# Side-chain swaps in an antibody against a YCII-related protein

The target was a bacterial YCII-related domain-containing protein, possibly a single domain of it. The site covered a mostly helical surface and its neighbouring loops and strand.

Target sequence: MAKFVAIGHYCGDVLEKRAPYRDAHLAGLQAQKEQGILITIGPTKDLTLFVAIYEAASQKVVEALVTGDPYWQNGIWTDYEIKEWIQAIG

Starting antibody Fv: VH: EVQLQQSGPELVKPGASVKMSCKASGYGSTDYAIHWVKQKPGQGLEWIGYIPFSGSNKKYNEKFKGKATLTSDKSSSTAYMELSSLTSEDSAVYYCARNPPLAYWGQGTLVTVSA VL: DIVMTQSPATLSVTPGDRVSLSCRASQSVGYGLHWYRQKSHESPRLLIKYADDLESGIPSRFSGSGSGSDFTLSINSVEPEDVGVYYCQNNRRLSTTFGSGTKLEIK

The predicted pose of the binder on its target:
């Protein structure tokens, strides 16, 4: 098990455009948290980025969760980067 | 279980337009965008674009801008693709599919453009 | 756009052979690489997702490997039913792309 950071961008007009998918998105995130894979996630206050921390067996697991999310699949998230992360303090 | 049912084959004349459908069924079937793929006889798969059922954020392969128009109707769980100004180069099977990875494919709609 | 290059274009084999099909991406796609088989007159079928995850219902003779830009699909003992065209696809970008395909034939 290792920790990973995922960072990506939202589309423009995100509040309106995400509305039809928000319930499915949040349900998926809640399931990932209950499984112990998702540690935390949220948007920046200006709603331009999402930032997430995962604990997973591999980067592949994280990539599958990000690209399987309704927000990615419906263009609400427009790009992402995933990096293995070393928690120095916390 | 997700299923994608496409409209039947079309025989059309050059210069005309054709509109085909892809109906999604199953729980959560409109939570994910529909992708469209072209395959000319004996040739490979070519991605056309995708459309969310909300109708916003749709995307096209640049090669198909002006040729293909994607629309959707969430209330009927149906996505549509219209091809305009048809030529023989548009004769192909057109698939709809859901989610990369594309685990769910329609059966294909054969379009034949013949004078 | 990310260009997906598949090789060989055609592979003629004898049943029981172990084979490997190559897919190379022009940019890194991480693990966002999927494999499909299309039999004659059928829709494509997902075989392997995220480089190496076997899709439910696919025989264990199929396997995948690789990450980043170089990927391999392996069949450890080809059966006659494996005839078809194999495509790779990336989903690292919203504008996904397919490779040109590898046709698998039985001698």
């Amino acid at each position: 098990m290792a920790k990973f950071v995922a960072i990506g961008h939202y589309c423009g007009d995100v509040l309106e455009k995400r509305a039809p998918y928000r319930d499915a998105h949040l349900a998926g995130l809640q399931a990932q948290k209950e499984q112990g894979i998702l540690i935390t996630i949220g948007p920046t206050k200006d709603l331009t980025l999402f930032v997430a921390i995962y604990e997973a067996a591999s980067q592949k697991v994280v990539e599958a969760l990000v690209t399987g999310d309704p927000y990615w699949q419906n263009g609400i998230w427009t790009d992402y980067e995933i990096k293995e992360w070393i928690q120095a303090i916390g | 279980e997700v299923q994608l049912q496409q409209s039947g084959p079309e025989l059309v004349k050059p210069g005309a337009s054709v509109k085909m459908s892809c109906k999604a069924s199953g729980y959560g079937s409109t939570d994910y965008a529909i992708h469209w793929v072209k395959q000319k006889p004996g040739q490979g798969l070519e991605w056309i674009g995708y459309i969310p059922f909300s109708g916003s954020n749709k995307k096209y392969n640049e090669k198909f801008k002006g040729k293909a128009t994607l629309t959707s109707d969430k209330s009927s769980s149906t996505a549509y693709m219209e091809l305009s100004s048809l030529t023989s180069e548009d004769s192909a099977v057109y698939y709809c599919a859901r989610n990369p990875p594309l685990a769910y494919w329609g059966q294909g709609t054969l379009v034949t453009v013949s004078a | 756009d990310i260009v997906m290059t598949q090789s060989p274009a055609t592979l003629s084999v004898t049943p029981g052979d172990r084979v490997s099909l190559s897919c190379r991406a022009s940019q890194s796609v991480g693990y966002g690489l999927h494999w499909y088989r299309q039999k004659s007159h059928e829709s494509p079928r997902l075989l392997i997702k995220y480089a190496d995850d076997l899709e439910s219902g696919i025989p264990s003779r199929f396997s995948g490997s690789g990450s980043g830009s170089d990927f391999t699909l392996s069949i450890n003992s080809v059966e006659p039913e494996d005839v078809g065209v194999y495509y790779c696809q990336n989903n690292r970008r919203l504008s996904t792309t397919f490779g040109s395909g590898t046709k698998l034939e039985i001698k």

Numbering ran sequentially along each chain. At the start, the heavy chain met target K17, Y21 and the stretch from P70 to G75, while the light chain met Y80 and the helix carrying K60, E63, A64 and T67. Nothing was measured in a lab: every structure and effect came from computational prediction. The starting design served as the first running best.

## Heavy-chain CDR-H2 and the light-chain loops

Trial 1 combined heavy-chain N57Y with light-chain Y50N. The asparagine had hydrogen-bonded to target K17 and the backbone of N74 and G75, while the tyrosine had rested against target K60 and A64 and bonded to T67. The modelled interaction became much weaker. The complex could not be placed reliably, so neither swap could be singled out.

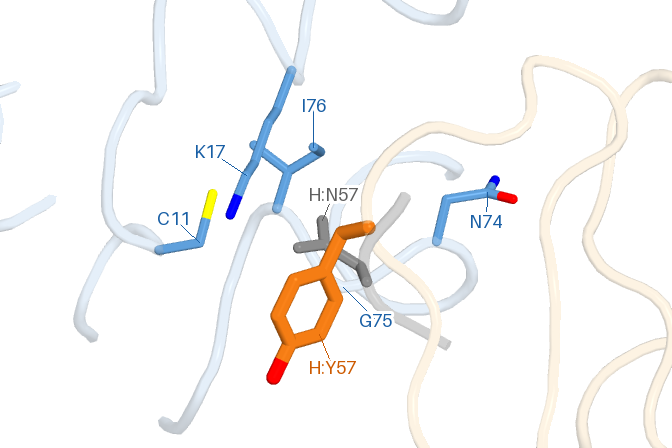
Heavy-chain N57Y near target K17, N74 and G75, with the old side chain gray, the new one orange and target residues blue. In every panel, a dashed line is a polar contact in that particular model; the text follows the consensus of the predictions, so the two can differ.

Trial 2 paired light-chain Y31R and Y50F. Y31 had lain against target K60, its backbone hydrogen-bonded to E63, and Y50 had spanned target K60, A64 and T67. The pair was expected to reduce affinity sharply. Arginine only grazed target Q59 and E63, and phenylalanine touched E63 and T67 without a hydroxyl for bonding. Heavy-chain contacts changed too, suggesting that the whole antibody had shifted.

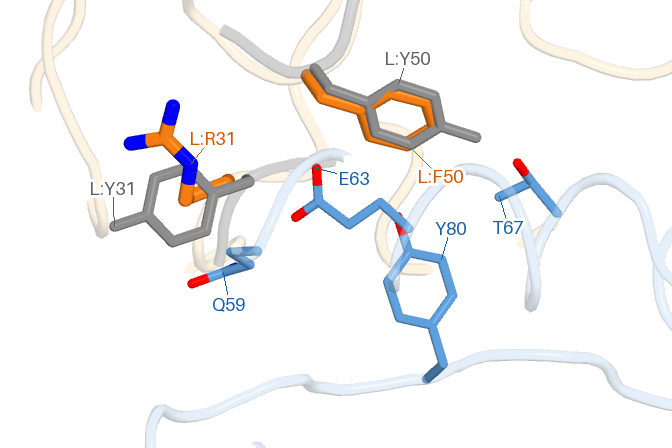
Light-chain Y31R and Y50F near target Q59, E63 and T67, with the old binder laid onto the new pose.

Trial 3 made light-chain Y31D alone, replacing the ring beside target K60 and E63. The predicted interaction was far weaker, and no dependable arrangement emerged. An acid near a lysine can look attractive, but the short aspartate probably could not replace the ring's broad surface.

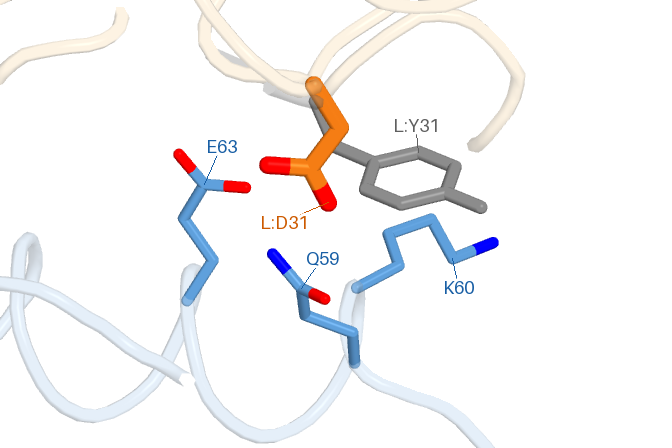
Light-chain Y31D near target Q59, K60 and E63, with the variant laid onto the earlier design's pose.

Trial 4 introduced heavy-chain S54L and N57L. The serine had hydrogen-bonded to target Y21, and the asparagine to target K17, N74 and G75. In the model, the interaction weakened. L54 touched target P20 and Y21 and kept the backbone bond, while L57 leaned on target K17 and G75. Nonpolar contact apparently did not repay the lost side-chain hydrogen bonds.

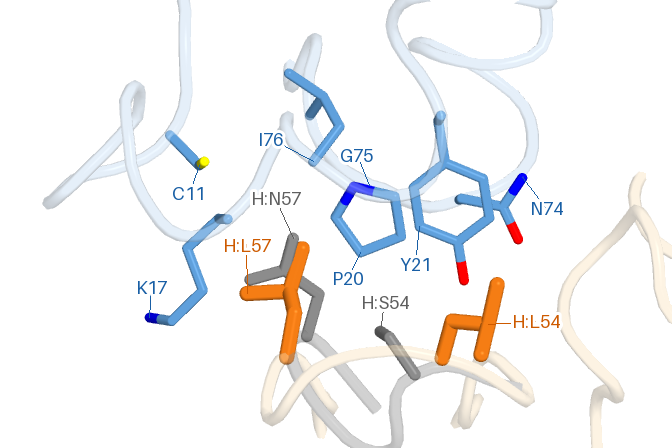
Heavy-chain S54L and N57L with target K17, P20, Y21, N74 and G75.

In trial 5, heavy-chain F53E replaced a ring that only brushed target Y21. This swap was expected to reduce affinity. Glutamate made equally little contact with Y21, and the small rearrangements elsewhere did not explain the loss.

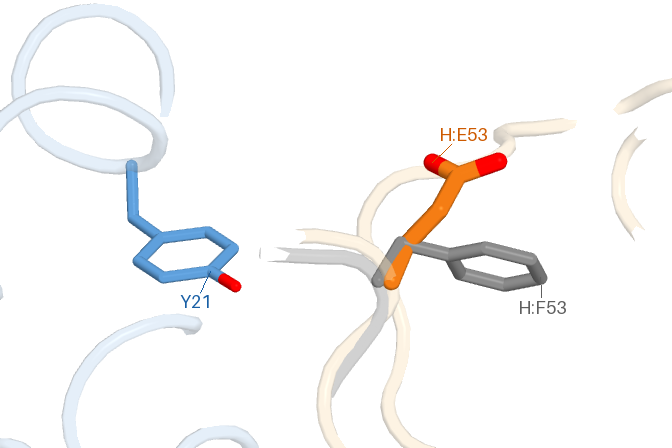
Heavy-chain F53E beside target Y21.

Trial 6 combined light-chain Y31W and D53Q, changing a ring that lay against target K60 and an acid that formed a salt bridge with it. The modelled interaction got weaker. Tryptophan preserved the tyrosine's contacts and also reached target Q59, but glutamine had no lasting contact. The missing salt bridge was a plausible cause, although neither swap was tested alone.

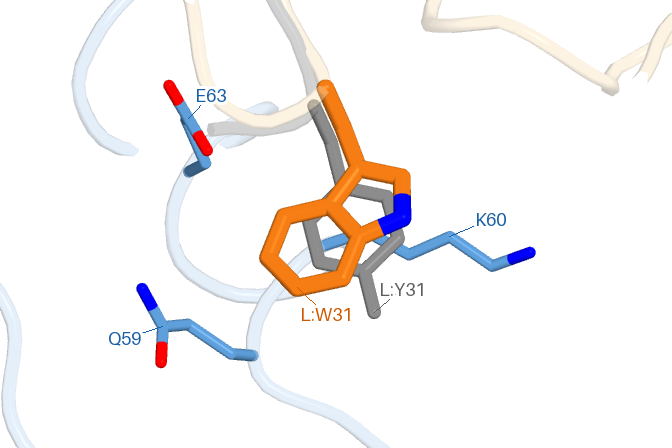
Light-chain Y31W with target Q59, K60 and E63.

Trial 7 made light-chain Y50P and L94V. The tyrosine had contacted target K60, A64 and T67, whereas the leucine had only skimmed target W72. A large reduction in affinity was predicted. Valine settled against target W72 and T78, with a backbone hydrogen bond to T78, but proline scarcely reached K60. Losses along that helix and in the heavy chain may have outweighed the new contacts.

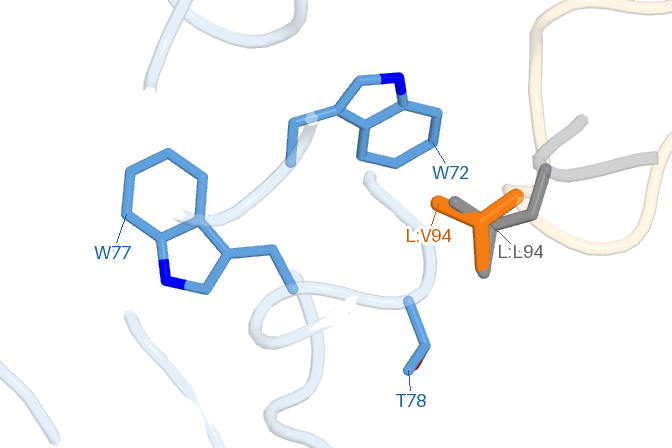
Light-chain L94V beside target W72, W77 and T78.

Trial 8 tested light-chain R92V. The arginine had lain along target Y80 and hydrogen-bonded to its backbone. The computed interaction weakened greatly. Valine made only glancing contact with target W72 and Y80, presumably because its side chain was too short and had no hydrogen-bond donor.

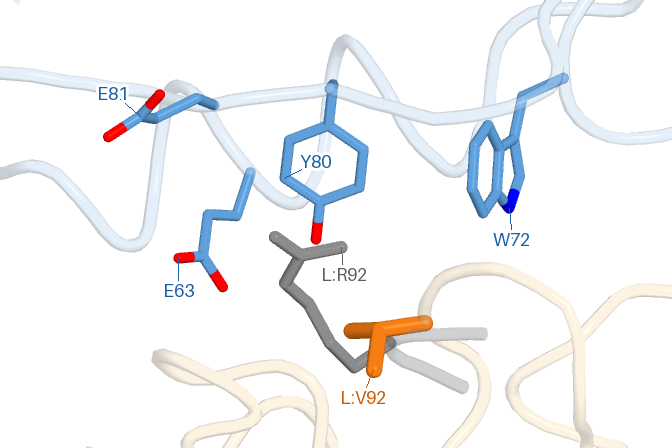
Light-chain R92V with target E63, W72, Y80 and E81.

Trial 9 joined heavy-chain Y50R with heavy-chain N57Y. This tyrosine had only lightly touched target Q73 and G75, near the asparagine's bonds to target K17, N74 and G75. The swaps were expected to reduce affinity severely. No reliable binding geometry emerged, as in trial 1. That cast suspicion on the bulky N57Y, though it had a companion swap both times.

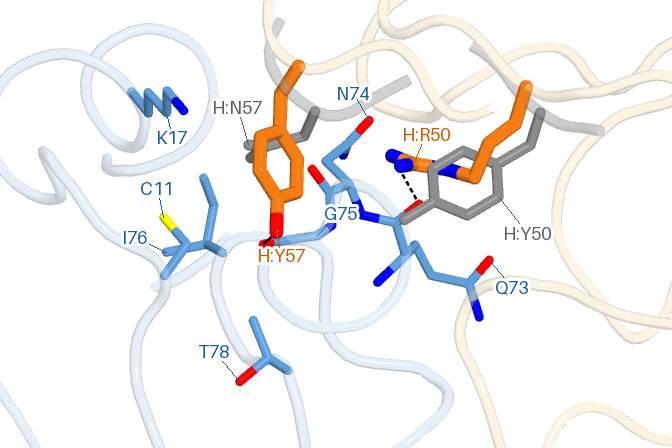
Heavy-chain Y50R and N57Y near target K17, Q73, N74 and G75.

## Heavy-chain residues around target Y21 and N74

Trial 10 made heavy-chain T30L in CDR-H1, where threonine had been in marginal contact with target Y21. The modelled interaction got stronger, and the swap was carried forward in the running best. Leucine's contact with Y21 was just as marginal. Across the interface, light-chain Y31 gained contact with target E63, but nothing local accounted for the improvement.

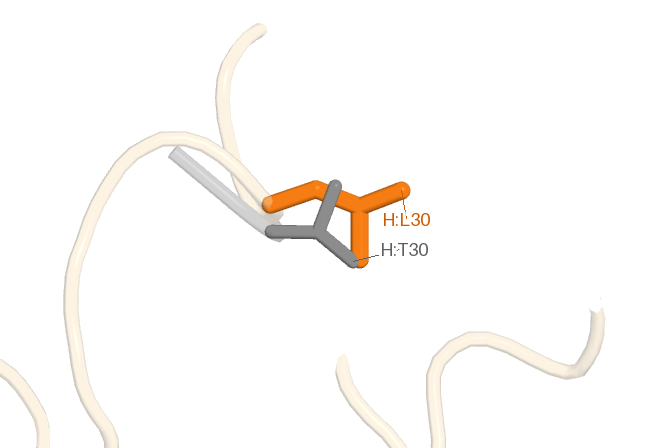
Heavy-chain T30L, with no target residue close enough to be drawn.

Trial 11 tried heavy-chain P52N, replacing a CDR-H2 proline seated against target N74. Compared with the new running best, the predicted interaction was much weaker. Asparagine still touched N74 and added a hydrogen bond to target Y21. However, heavy-chain D31, Y32 and A33 lost contacts with target A24, P70 and N74, respectively, suggesting that the rigid proline had helped position the neighbouring loop.

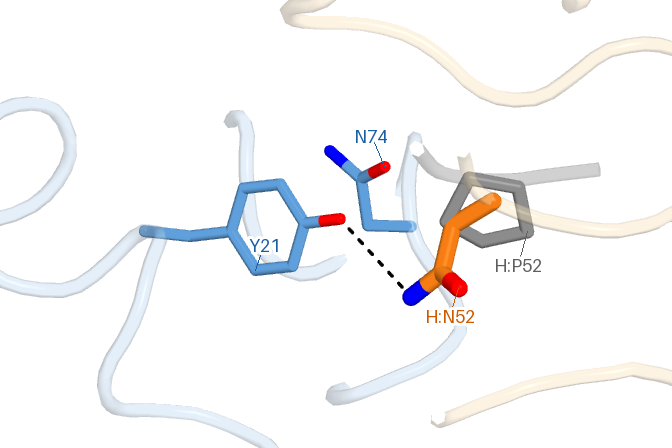
Heavy-chain P52N with target Y21 and N74.

Trial 12 changed the same proline beside target N74 with heavy-chain P52L. The swap was expected to reduce affinity greatly, and the antibody could not be positioned with confidence. Since polar and nonpolar replacements both fared badly, proline's compact shape or backbone constraint was probably what mattered.

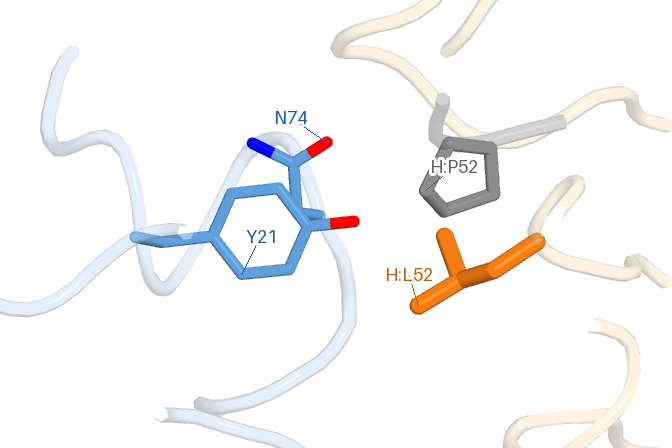
Heavy-chain P52L with target Y21 and N74.

## Light-chain residues along the target's K60 helix and W72

Trial 13 tested light-chain Y31L. In the running best, this tyrosine touched target K60 and E63, with a backbone hydrogen bond to the latter. The modelled interaction became far weaker. Leucine contacted target Q59, K60 and E63, but the hydrogen bond disappeared, along with some heavy-chain contacts. A flat ring may have seated this loop in a way that a branched side chain could not.

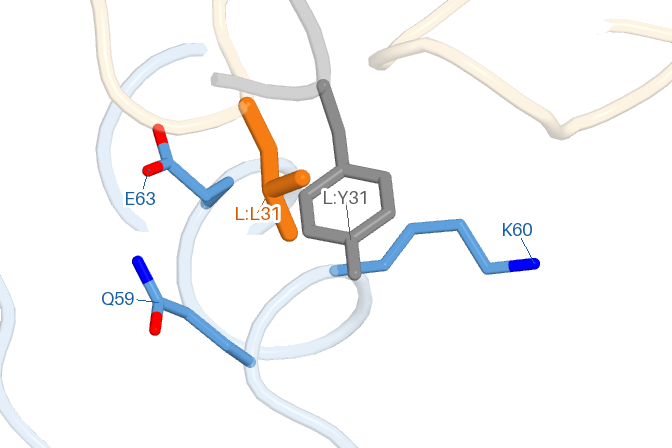
Light-chain Y31L beside target Q59, K60 and E63.

Trial 14 combined light-chain G32V and L94R. The glycine's backbone had hydrogen-bonded to target E63, and the leucine had rested on target W72. Together they were expected to enhance affinity, and both joined heavy-chain T30L in the running best.

Valine fitted against target E63 and T67 in place of glycine's bond, and arginine extended across target W72 and T78. Light-chain R92 also gained a salt bridge to target E63, while light-chain Y31 gave up its packing there. Fuller coverage and the new charge pair plausibly helped, but the credit could not be divided between the swaps.

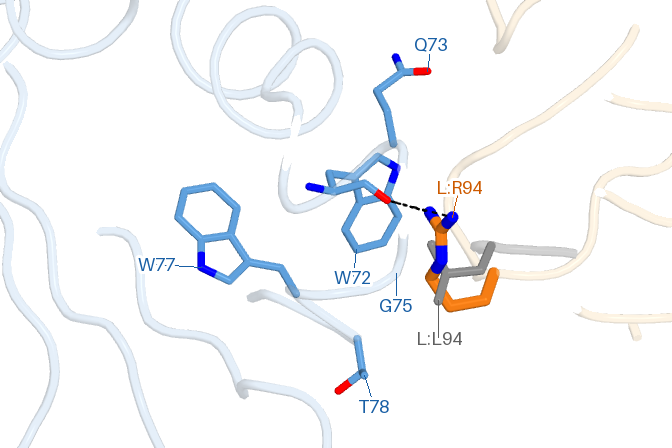
Light-chain L94R with target W72, Q73, G75, W77 and T78.

Trial 15 made light-chain Y31F and Y50P. Both tyrosines had touched target K60, with Y31 also bonding to target E63 and Y50 reaching target A64 and T67. The computed interaction got weaker. Phenylalanine retained the earlier contacts and added target Q59, whereas proline met only A64, and light-chain D53 lost its salt bridge to target K60. This made proline the likelier cause, without proving it.

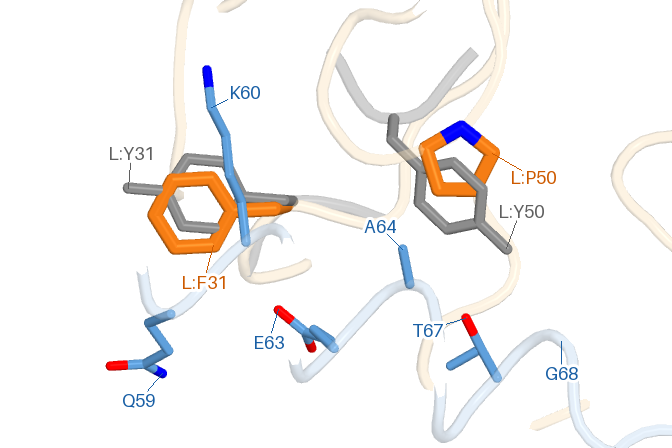
Light-chain Y31F and Y50P along target Q59, K60, E63, A64 and T67.

## Polar contacts at target K17, N74, Y80 and K60

Trial 16 tested heavy-chain N57I alone, replacing the amide that bonded to target K17 and the backbone of N74 and G75. A reduction in affinity was predicted. Isoleucine nestled among target C11, K17, G75 and I76, but those hydrogen bonds were gone. In line with the leucine and tyrosine variants, this spot seemed to value polar pairing over extra hydrophobic surface.

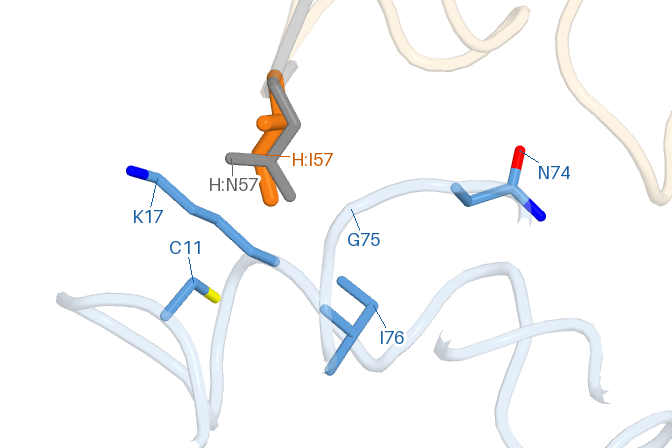
Heavy-chain N57I among target C11, K17, N74, G75 and I76.

Trial 17 paired heavy-chain P52N with light-chain R92K. The proline had touched target N74, and the arginine had engaged target E63 and both the side chain and backbone of Y80. The modelled interaction weakened sharply. Lysine kept those contacts except the backbone bond. Asparagine touched target Y21 and bonded to the N74 backbone, while heavy-chain N57 lost its bond to target K17. P52N had already been damaging alone, so lysine's own effect remained uncertain.

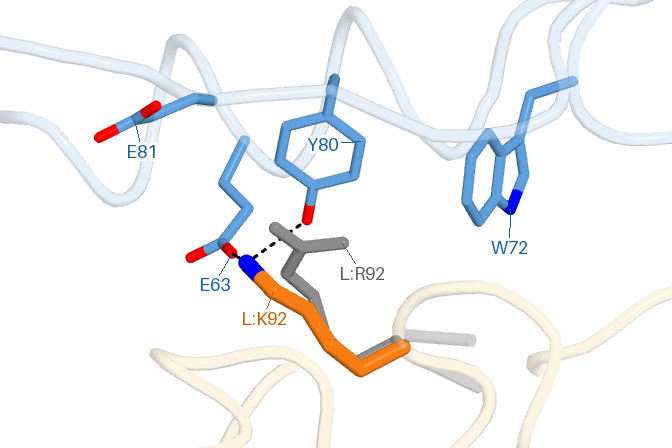
Light-chain R92K with target E63, W72, Y80 and E81.

Trial 18 made light-chain D52E, lengthening an acid that formed a salt bridge with target K60. Predicted affinity was essentially unchanged, and the running best kept aspartate. Glutamate formed the same bridge, suggesting that the flexible lysine could accommodate either length.

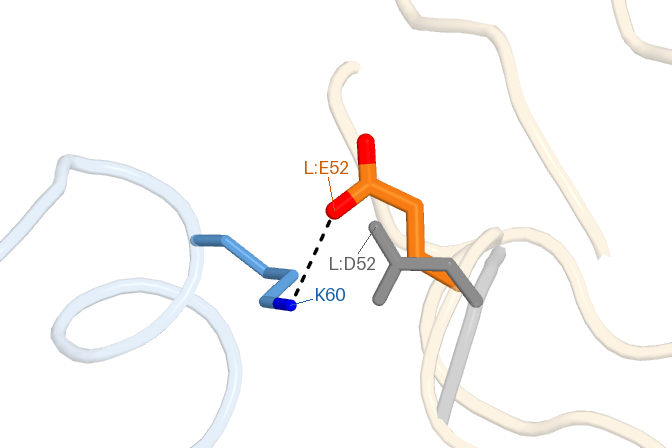
Light-chain D52E beside target K60.

## The whole interface

The best design overall carried heavy-chain T30L with light-chain G32V and L94R. Its interface was confidently predicted, and its modelled interaction was stronger than the starting design's.

Final design: VH: EVQLQQSGPELVKPGASVKMSCKASGYGSLDYAIHWVKQKPGQGLEWIGYIPFSGSNKKYNEKFKGKATLTSDKSSSTAYMELSSLTSEDSAVYYCARNPPLAYWGQGTLVTVSA VL: DIVMTQSPATLSVTPGDRVSLSCRASQSVGYVLHWYRQKSHESPRLLIKYADDLESGIPSRFSGSGSGSDFTLSINSVEPEDVGVYYCQNNRRRSTTFGSGTKLEIK

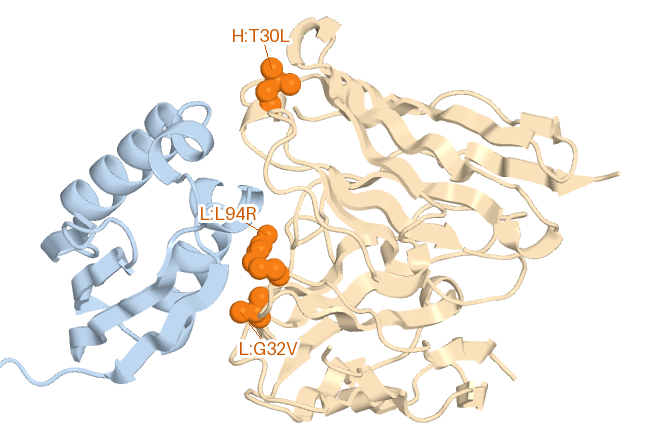
The final complex, with the target pale blue, the binder pale orange and side chains that differ from the start as orange spheres.

On the heavy chain, the predictions favored proline at 52 against target N74 and asparagine at 57, bonding to target K17 and the N74 and G75 backbone. Serine at 54 suited target Y21, though it was only changed in a pair. Leucine outperformed threonine at 30, and phenylalanine outperformed glutamate at 53, despite little direct contact.

On the light chain, they favored surrounding target K60 with tyrosines at 31 and 50 and acids at 52 and 53, with either acid serving at 52. The evidence for 50 and 53 came only from paired swaps. Arginine at 92 linked target E63 and Y80, and valine at 32 together with arginine at 94 extended contact over target T67 and T78.

The predictions argued against removing the ring at light-chain 31, shortening light-chain R92 to valine, replacing heavy-chain P52, or trading the hydrogen bonds of heavy-chain N57 for hydrophobic bulk. They favored keeping those anchors and adding larger side chains at the lightly engaged positions nearby.